The target is an acyl dehydratase from Alphaproteobacteria.

Target sequence: MHTRYFEGFKVGDTYETRAVTLTEGQMVDFSMQYDPQPIHTDREASKRGIHGDMISSGLQTLGLANRLWIELGLMGENNLGGPGLDNVRWPRPVFAGDTLRTVVEVVAARESKSKPDRGIVTFAFTTYNQNDEVVMTYECMDMIRREPRA

Starting minibinder sequence: MADPERMNPAELKREYERLDAELRRTRREYYQLKIEAFDDDSEDEAEAEERAATMAALMRQLNRLRRQMERVYQVYMRKKREQERRSGHGHGG

A model of the two together, with the target as the first chain:
């Protein structure tokens, strides 16, 4: 794949990332740095929790989905950023050994009225485990450069 | 709304897919309005208020759809487990 300008993103377009297996070591390493709750770092404490085992930090799942999306290389320097993430949800836990992939859909796209050098695109992200169960969803609005005129 | 407890697993899967399609349509409508709200370079107060009200209604609909889909999913999983027990898998040595 190669980079695109705003015009290369159409409502209804979908992309699928590669799949990656998340190991217990990766979960503990991430969580000790960024989310050191017992349910993410302490298996014995996690056995007493509602999931019965240690689970991945939702922040790690989000970071992994973003990494896999960025690896597709569709925007590069054309991504001008956006105001935030919307509606992040984790309907199911992620356990050590789960294999995750993300499907991305363009759900809205419009040329900016206030900034003519860019368009505005909203992407919806759905992350699946190896059983095709949804483990995370979110939406992200990005401003993306329009194709330069000759 | 049809009662998921009255459905077999195949019907539940189709209902989940139907709800997902409706969720995707509603989500597209919501985010089209959200781009307008973000990128509005002039503000008619009545127009902005109407947009906000429509977005709030769409978000309530999205939340209803998510709850319905989760309910359907949970019933599906339970009935699949029951189907496996009735086929004798739960009695194997």
């Amino acid at each position: 794949m190669h980079t695109r300008y705003f015009e290369g993103f159409k409502v209804g377009d979908t992309y699928e990332t590669r799949a990656v297996t998340l190991t217990e070591g990766q979960m503990v390493d991430f969580s000790m740095q960024y989310d050191p709750q017992p349910i993410h770092t302490d298996r014995e404490a996690s056995k007493r929790g509602i999931h019965g085992d240690m689970i991945s930090s939702g922040l790690q799942t989000l970071g992994l989905a973003n990494r896999l999306w960025i690896e597709l290389g569709l925007m590069g320097e054309n991504n001008l950023g956006g105001p935030g993430l919307d509606n992040v949800r984790w309907p199911r836990p992620v356990f050590a050994g789960d294999t995750l992939r993300t499907v991305v859909e363009v759900v809205a796209a419009r040329e900016s009225k206030s900034k003519p050098d860019r368009g505005i695109v909203t992407f919806a992200f759905t992350t699946y485990n190896q059983n095709d169960e949804v483990v995370m969803t979110y939406e992200c609005m990005d401003m993306i450069r329009r194709e330069p005129r000759a | 709304m049809a009662d998921p407890e009255r459905m077999n697993p195949a019907e539940l899967k189709r209902e989940y897919e139907r709800l997902d399609a409706e969720l995707r349509r509603t989500r597209r409508e919501y985010y089209q309005l959200k781009i307008e709200a973000f990128d509005d370079d002039s503000e008619d107060e009545a127009e902005a208020e109407e947009r906000a009200a429509t977005m709030a209604a769409l978000m309530r609909q999205l939340n209803r759809l998510r709850r319905q889909m989760e309910r359907v999913y949970q019933v599906y999983m339970r009935k699949k487990r029951e189907q496996e027990r009735r086929s004798g898998h739960g009695h194997g040595g």

All structures and outcomes here are computed predictions, and none has been checked by experiment.

## Mutant 1: Arg27 and Arg66

The binder takes leucine in place of Arg27 and isoleucine in place of Arg66. Binding is predicted to stay about level with the starting design, which remains the reference.

On the binder's first helix, Arg27 forms salt bridges with target Glu105 and Glu139, whereas leucine only rests against Glu139. On the second helix, Arg66 sits near the like charge of target Arg89, and isoleucine packs against that residue instead. Relieving a repulsion may offset losing the salt bridges.

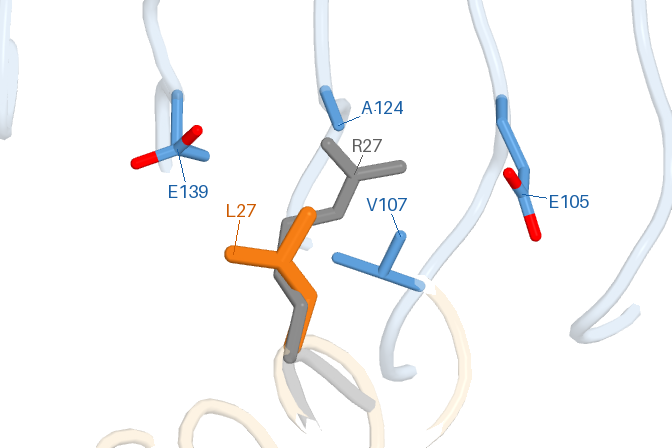
Leucine in place of binder Arg27, with the old side chain gray, the new one orange, and target Glu105, Val107, Ala124 and Glu139 blue. These views use one predicted model apiece and draw its polar contacts as dashes; only those that persist from model to model count as bonds in the text.

## Mutant 2: Arg28 and Gln32

With alanine in place of Arg28 and leucine in place of Gln32, predicted binding is essentially unchanged, and the reference stands.

Both sit on the first helix. Alanine gives up the arginine's salt bridge to target Glu105 and only grazes Val107. Leucine packs against target Ala108, which glutamine hardly reaches. The new nonpolar contact may compensate, or the salt bridge may matter little while binder Arg24 and Arg27 also engage Glu105.

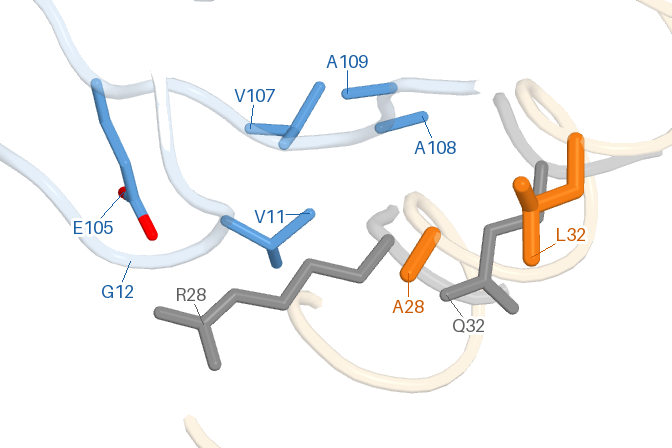
Alanine in place of binder Arg28 and leucine in place of Gln32, with target Glu105, Val107 and Ala108.

## Mutant 3: Arg24 and Asp39

Placing lysine in place of Arg24 and glutamate in place of Asp39 is predicted to diminish binding. Neither substitution is kept.

Both preserve charge but alter geometry. Lysine loses the salt bridge to target Glu105. Glutamate, late in the first helix, retains the aspartate's links to target Arg110, Ser112 and the Lys113 backbone, but drops the hydrogen bond to Ser114. The shorter aspartate may fit this loop better, though either substitution could be responsible.

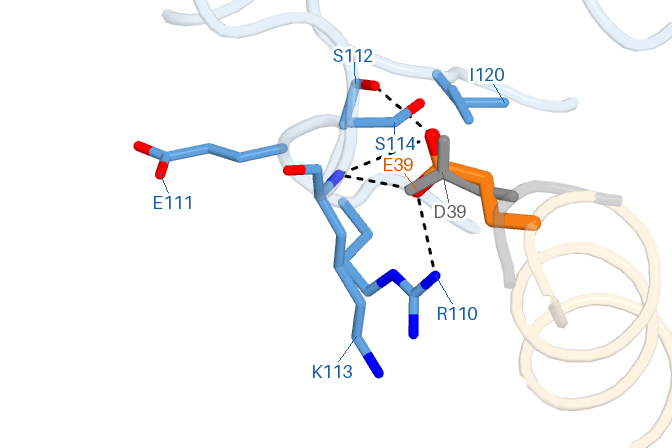
Glutamate in place of binder Asp39, with target Arg110, Ser112, Lys113 and Ser114.

## Mutant 4: Arg24, Tyr31 and Asn63

This mutant has glutamate in place of Arg24, arginine in place of Tyr31 and glutamine in place of Asn63. It is predicted to diminish binding sharply and is set aside.

Glu24 has no lasting contact, plausibly because target Glu105 repels it. Tyr31, on the first helix, lies across target Asp86, Val107, Thr122 and Glu139 and hydrogen-bonds to Glu139. Arginine forms a salt bridge with Glu139 but leaves Asp86 and Thr122. On the second helix, Gln63 loses the asparagine's hydrogen bond to target Arg89. Binder Arg27 also lets go of Glu105, so the losses extend beyond the substituted positions.

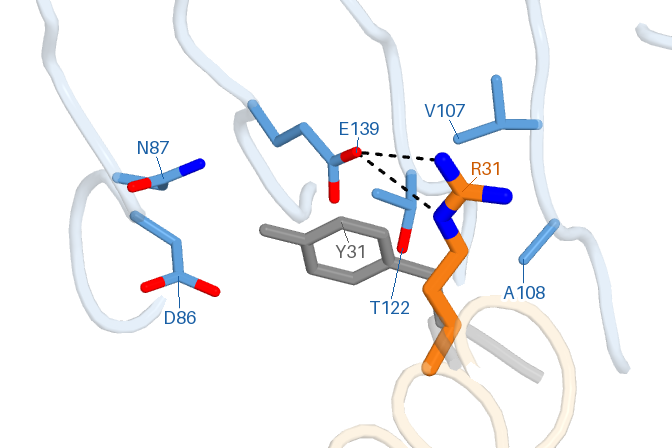
Arginine in place of binder Tyr31, with target Asp86, Val107, Thr122 and Glu139.

## Mutant 5: Arg27, Ile35 and Asp39

The substitutions are isoleucine in place of Arg27, methionine in place of Ile35 and lysine in place of Asp39. Together they are predicted to diminish binding greatly, so the reference holds.

The binder cannot be placed reliably, leaving only the old contacts to interpret. Isoleucine cannot make the salt bridges of Arg27. Ile35, on the first helix, normally nestles against target Ala108, Ala109, Arg110 and Ile120. Lysine at 39 would bring a positive charge toward target Arg110 and Lys113, a plausible but unisolated cause.

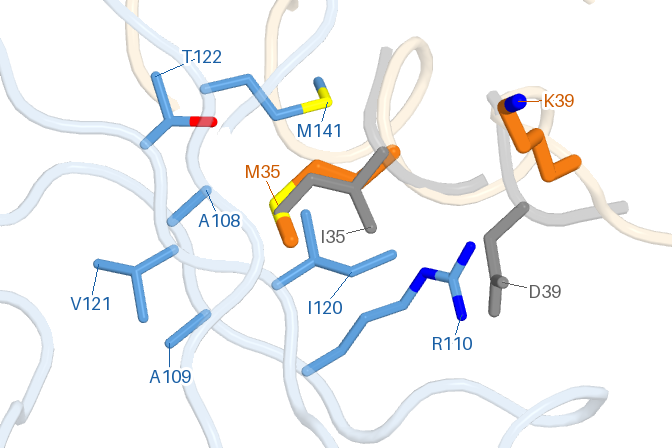
Methionine in place of binder Ile35 and lysine in place of Asp39, with target Ala108, Arg110 and Ile120.

## Mutant 6: Lys34 and Arg66

Asparagine in place of Lys34, together with tyrosine in place of Arg66, is predicted to boost binding. This mutant becomes the reference.

Asn34, on the first helix, gives up the lysine's salt bridge to target Asp86 and only brushes the surface. Tyr66 replaces a like-charge encounter with packing against target Arg89, and binder Tyr73 gains packing on target Glu133. An uncharged ring is a natural partner for arginine's flat guanidinium group, which may explain the gain, but the substitutions are not tested apart.

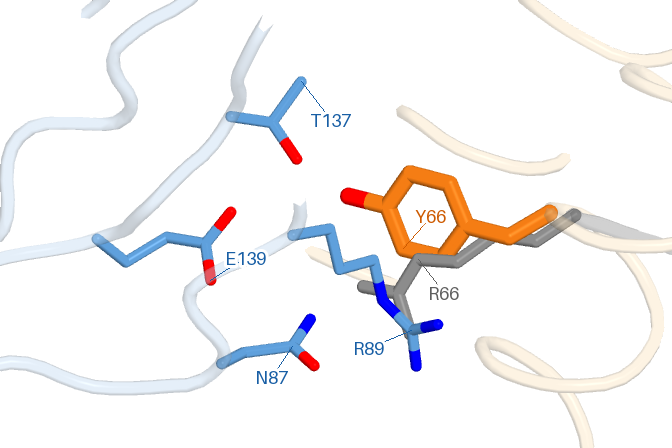
Tyrosine in place of binder Arg66, with target Asn87, Arg89, Thr137 and Glu139.

## Mutant 7: Ile35 and Tyr66

The binder now carries methionine in place of Ile35 and tryptophan in place of Tyr66. The pair is predicted to diminish binding steeply and is dropped.

Methionine keeps the isoleucine's partners and adds target Val121. Tryptophan keeps target Arg89 and adds Pro91. These contacts do not explain the decline. Methionine's flexibility or tryptophan's bulk may carry a cost.

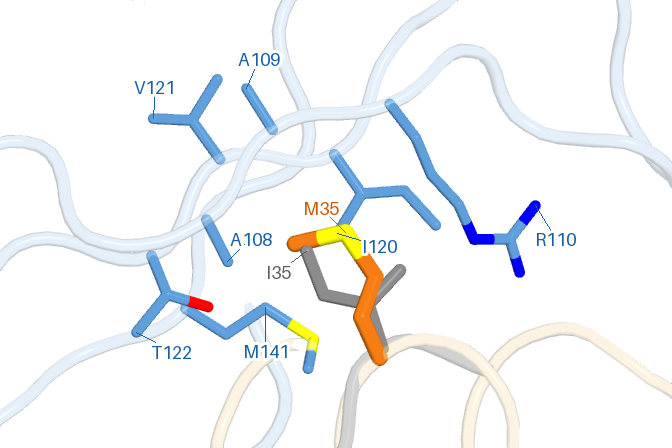
Methionine in place of binder Ile35, with target Ala108, Arg110, Ile120 and Val121.

## Mutant 8: Tyr31, Asp39 and Glu70

Here the binder has glutamate in place of Tyr31, glycine in place of Asp39 and valine in place of Glu70. Predicted binding is greatly diminished, and the reference stays.

No dependable bound arrangement emerges. Glutamate at 31 would put negative charge near target Asp86 and Glu139. Glycine removes the side chain that hydrogen-bonds to the target's Ser112–Ser114 loop, and may loosen the helix. Valine cannot maintain the second helix's salt bridge from Glu70 to target Arg92. Any of these could contribute.

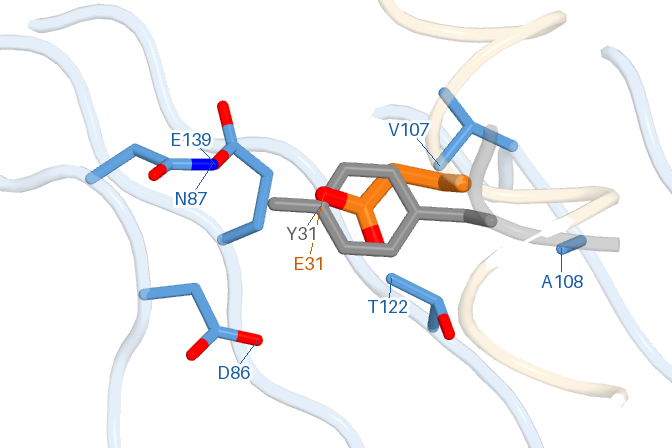
Glutamate in place of binder Tyr31, with target Asp86, Val107, Thr122 and Glu139.

## Mutant 9: Tyr31 and Ile35

Asparagine in place of Tyr31 and leucine in place of Ile35 are predicted to diminish binding by a wide margin. Neither carries forward.

Asparagine still touches target Val107, Thr122 and Glu139, but loses the packing on Asp86 and the hydrogen bond to Glu139. Leucine keeps the isoleucine's partners, while binder Asp39 loses its hydrogen bond to target Ser114. Losing the broad tyrosine ring is a plausible cause, although leucine's different branching may also matter.

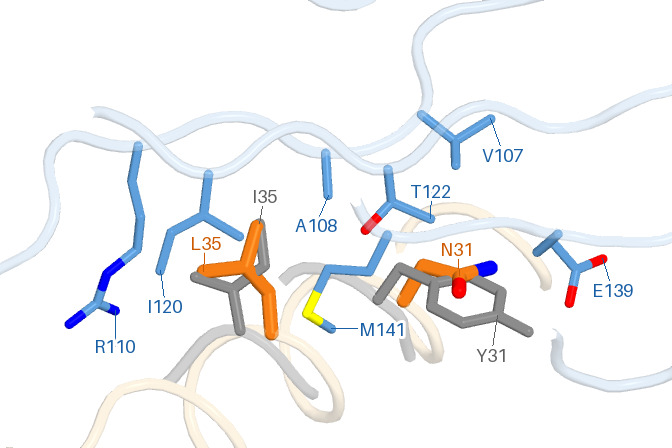
Asparagine in place of binder Tyr31 and leucine in place of Ile35, with target Val107, Ile120, Thr122 and Glu139.

## Mutant 10: Arg24, Arg27 and Arg28

This mutant combines methionine in place of Arg24, tyrosine in place of Arg27 and lysine in place of Arg28. It is predicted to diminish binding severely, leaving the reference as it is.

The binder's position on the target becomes uncertain. In the reference, each of these arginines forms a salt bridge with target Glu105, and only the lysine retains a positive charge. Mutants 1 and 2 each tolerate losing one arginine, so the cluster may matter collectively, though the bulky tyrosine could also interfere.

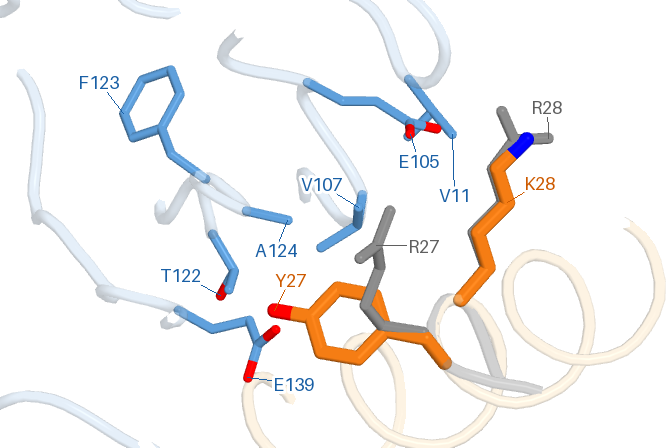
Tyrosine in place of binder Arg27 and lysine in place of Arg28, laid onto the earlier design's pose beside target Glu105, Val107 and Glu139.

## Mutant 11: Asp41, Tyr73 and Gln74

The binder receives valine in place of Asp41, glutamine in place of Tyr73 and aspartate in place of Gln74. The set is predicted to boost binding and becomes the reference.

In the binder's loop, Val41 packs against target Lys113 and Ser114, where aspartate only skims Ser114. On the second helix, Gln73 trades the tyrosine's hydrogen bond to target Glu133 for bonds to Arg92 and the backbone of Asp132 and Val134. Its amide can both donate and accept, which suits exposed backbone. Position 74, previously without a steady partner, takes over the salt bridge to target Arg92 from binder Glu70. Binder Tyr66 also reaches target Thr137 and Glu139. The gain belongs to the set as a whole.

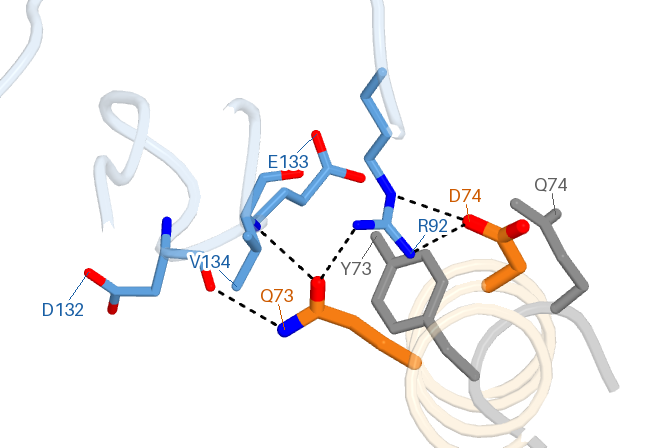
Glutamine in place of binder Tyr73 and aspartate in place of Gln74, with target Arg92, Asp132, Glu133 and Val134.

## Mutant 12: Phe38 and Tyr66

With alanine in place of Phe38 and valine in place of Tyr66, predicted binding is strongly diminished. The reference is retained.

Phe38, on the first helix, covers a hydrophobic patch of target Pro83, Ile120, Met141 and Met143, of which alanine reaches only Met141. Valine scarcely meets target Arg89 and loses the tyrosine's contacts with Thr137 and Glu139. Both substitutions probably leave surface uncovered, and their shares cannot be separated.

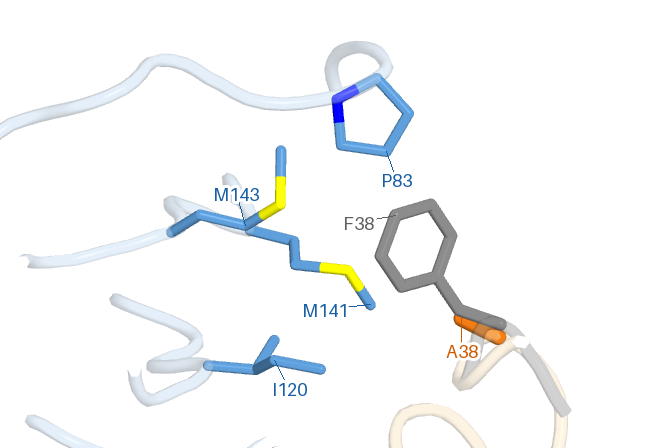
Alanine in place of binder Phe38, with target Pro83, Ile120, Met141 and Met143.

## Mutant 13: Tyr66 and Glu70

The substitutions are phenylalanine in place of Tyr66 and methionine in place of Glu70. They are predicted to boost binding, making this mutant the reference.

Phenylalanine loses the hydrogen bond to target Glu139 but keeps Arg89 and Thr137 and adds Pro91. Methionine gives up the salt bridge that Glu70 has by now formed with target Arg89. It keeps the Pro91 packing and a backbone hydrogen bond to Arg92, and adds Val134. Binder Tyr31 also gains a hydrogen bond to target Asn87. Nonpolar packing around Pro91 and Val134 may outweigh the lost polar links.

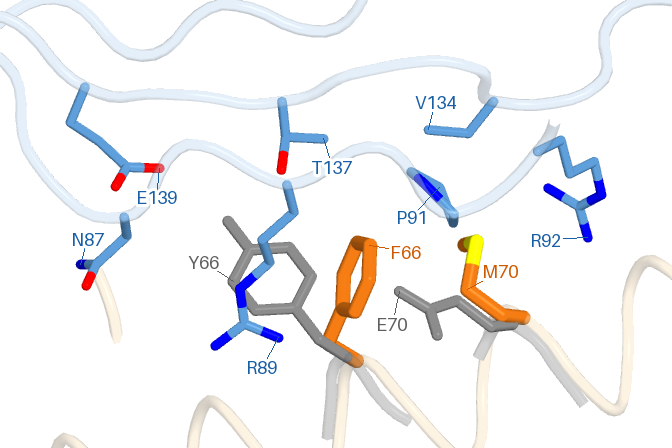
Phenylalanine in place of binder Tyr66 and methionine in place of Glu70, with target Arg89, Pro91, Val134 and Thr137.

## Mutant 14: Pro9, Phe38 and Asn63

Leucine in place of Pro9, tyrosine in place of Phe38 and aspartate in place of Asn63 leave predicted binding about the same. None is kept.

Position 9, early in the first helix, has no stable target contact with either side chain. Tyrosine keeps target Pro83, Ile120 and Met141 but loses Met143. Aspartate turns the hydrogen bond to target Arg89 into a salt bridge, with no evident net benefit.

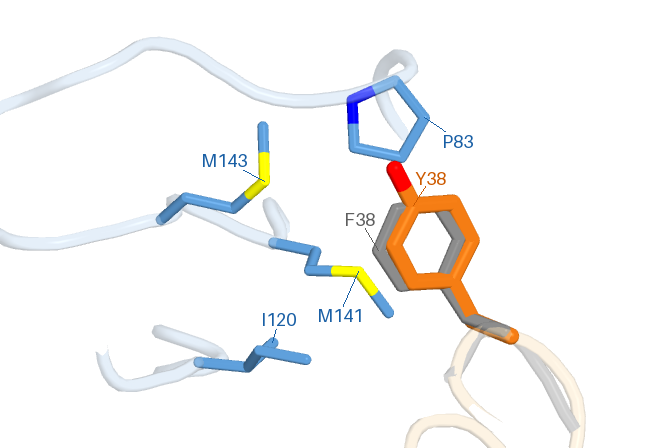
Tyrosine in place of binder Phe38, with target Pro83, Ile120, Met141 and Met143.

## Mutant 15: Glu29 and Phe38

This mutant pairs glutamine in place of Glu29 with tyrosine in place of Phe38. Binding is predicted to hold roughly steady, and the reference stands.

Position 29, on the first helix, makes no lasting target contact before or after. Tyrosine again covers the hydrophobic patch apart from target Met143. With mutant 14, this suggests that either ring serves at 38.

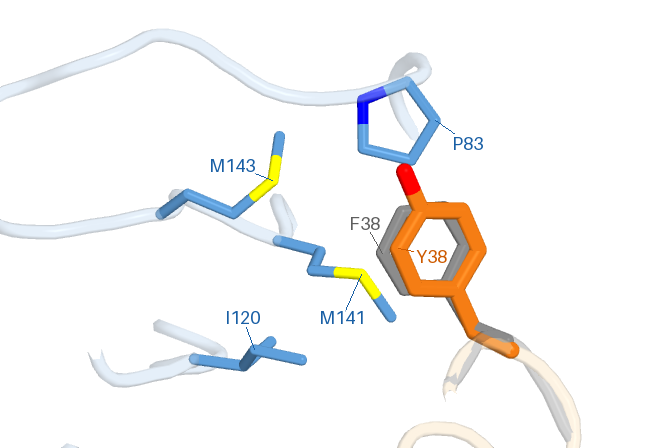
Tyrosine in place of binder Phe38, beside target Pro83, Ile120, Met141 and Met143.

## The best design

Mutant 13 is the best overall, with a confidently modelled interface and far stronger predicted binding than the start. It carries Asn34, Val41, Phe66, Met70, Gln73 and Asp74.

Final sequence: MADPERMNPAELKREYERLDAELRRTRREYYQLNIEAFDDVSEDEAEAEERAATMAALMRQLNRLFRQMMRVQDVYMRKKREQERRSGHGHGG

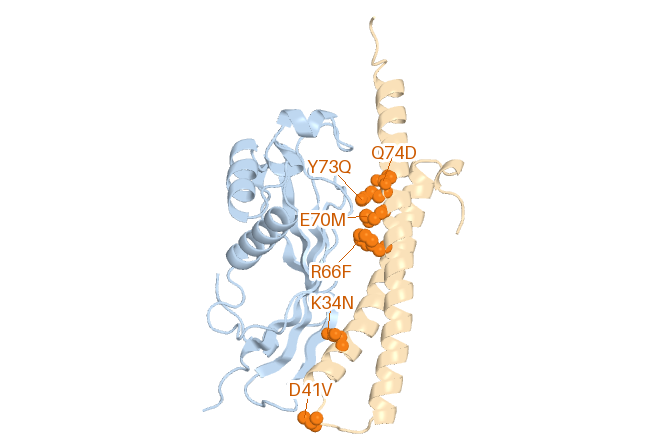
The final complex, with the target pale blue, the binder pale orange and side chains that differ from the start as orange spheres.

## What this target wants

Every mutant combines substitutions, so preferences at single positions are inferences. On the binder's first helix, the predictions favor arginines at 24, 27 and 28 facing target Glu105, and tyrosine at 31 reaching Glu139. They also favor isoleucine at 35 against target Ala108 and Ile120, phenylalanine or tyrosine at 38 on the patch around Met141, and aspartate at 39 for the Arg110–Ser114 stretch. Valine suits binder loop position 41.

On the second helix, they favor asparagine or aspartate at 63 and phenylalanine or tyrosine at 66, both beside target Arg89. Methionine at 70 covers target Pro91 and Val134, while glutamine at 73 engages exposed target backbone and aspartate at 74 pairs with Arg92.

The predictions disfavor stripping the arginine cluster, placing like charges together, and shrinking the rings at 38 and 66 together. Every mutant that alters Tyr31, Ile35 or Asp39 has diminished predicted binding, even when the replacement is chemically similar, so these are best left alone.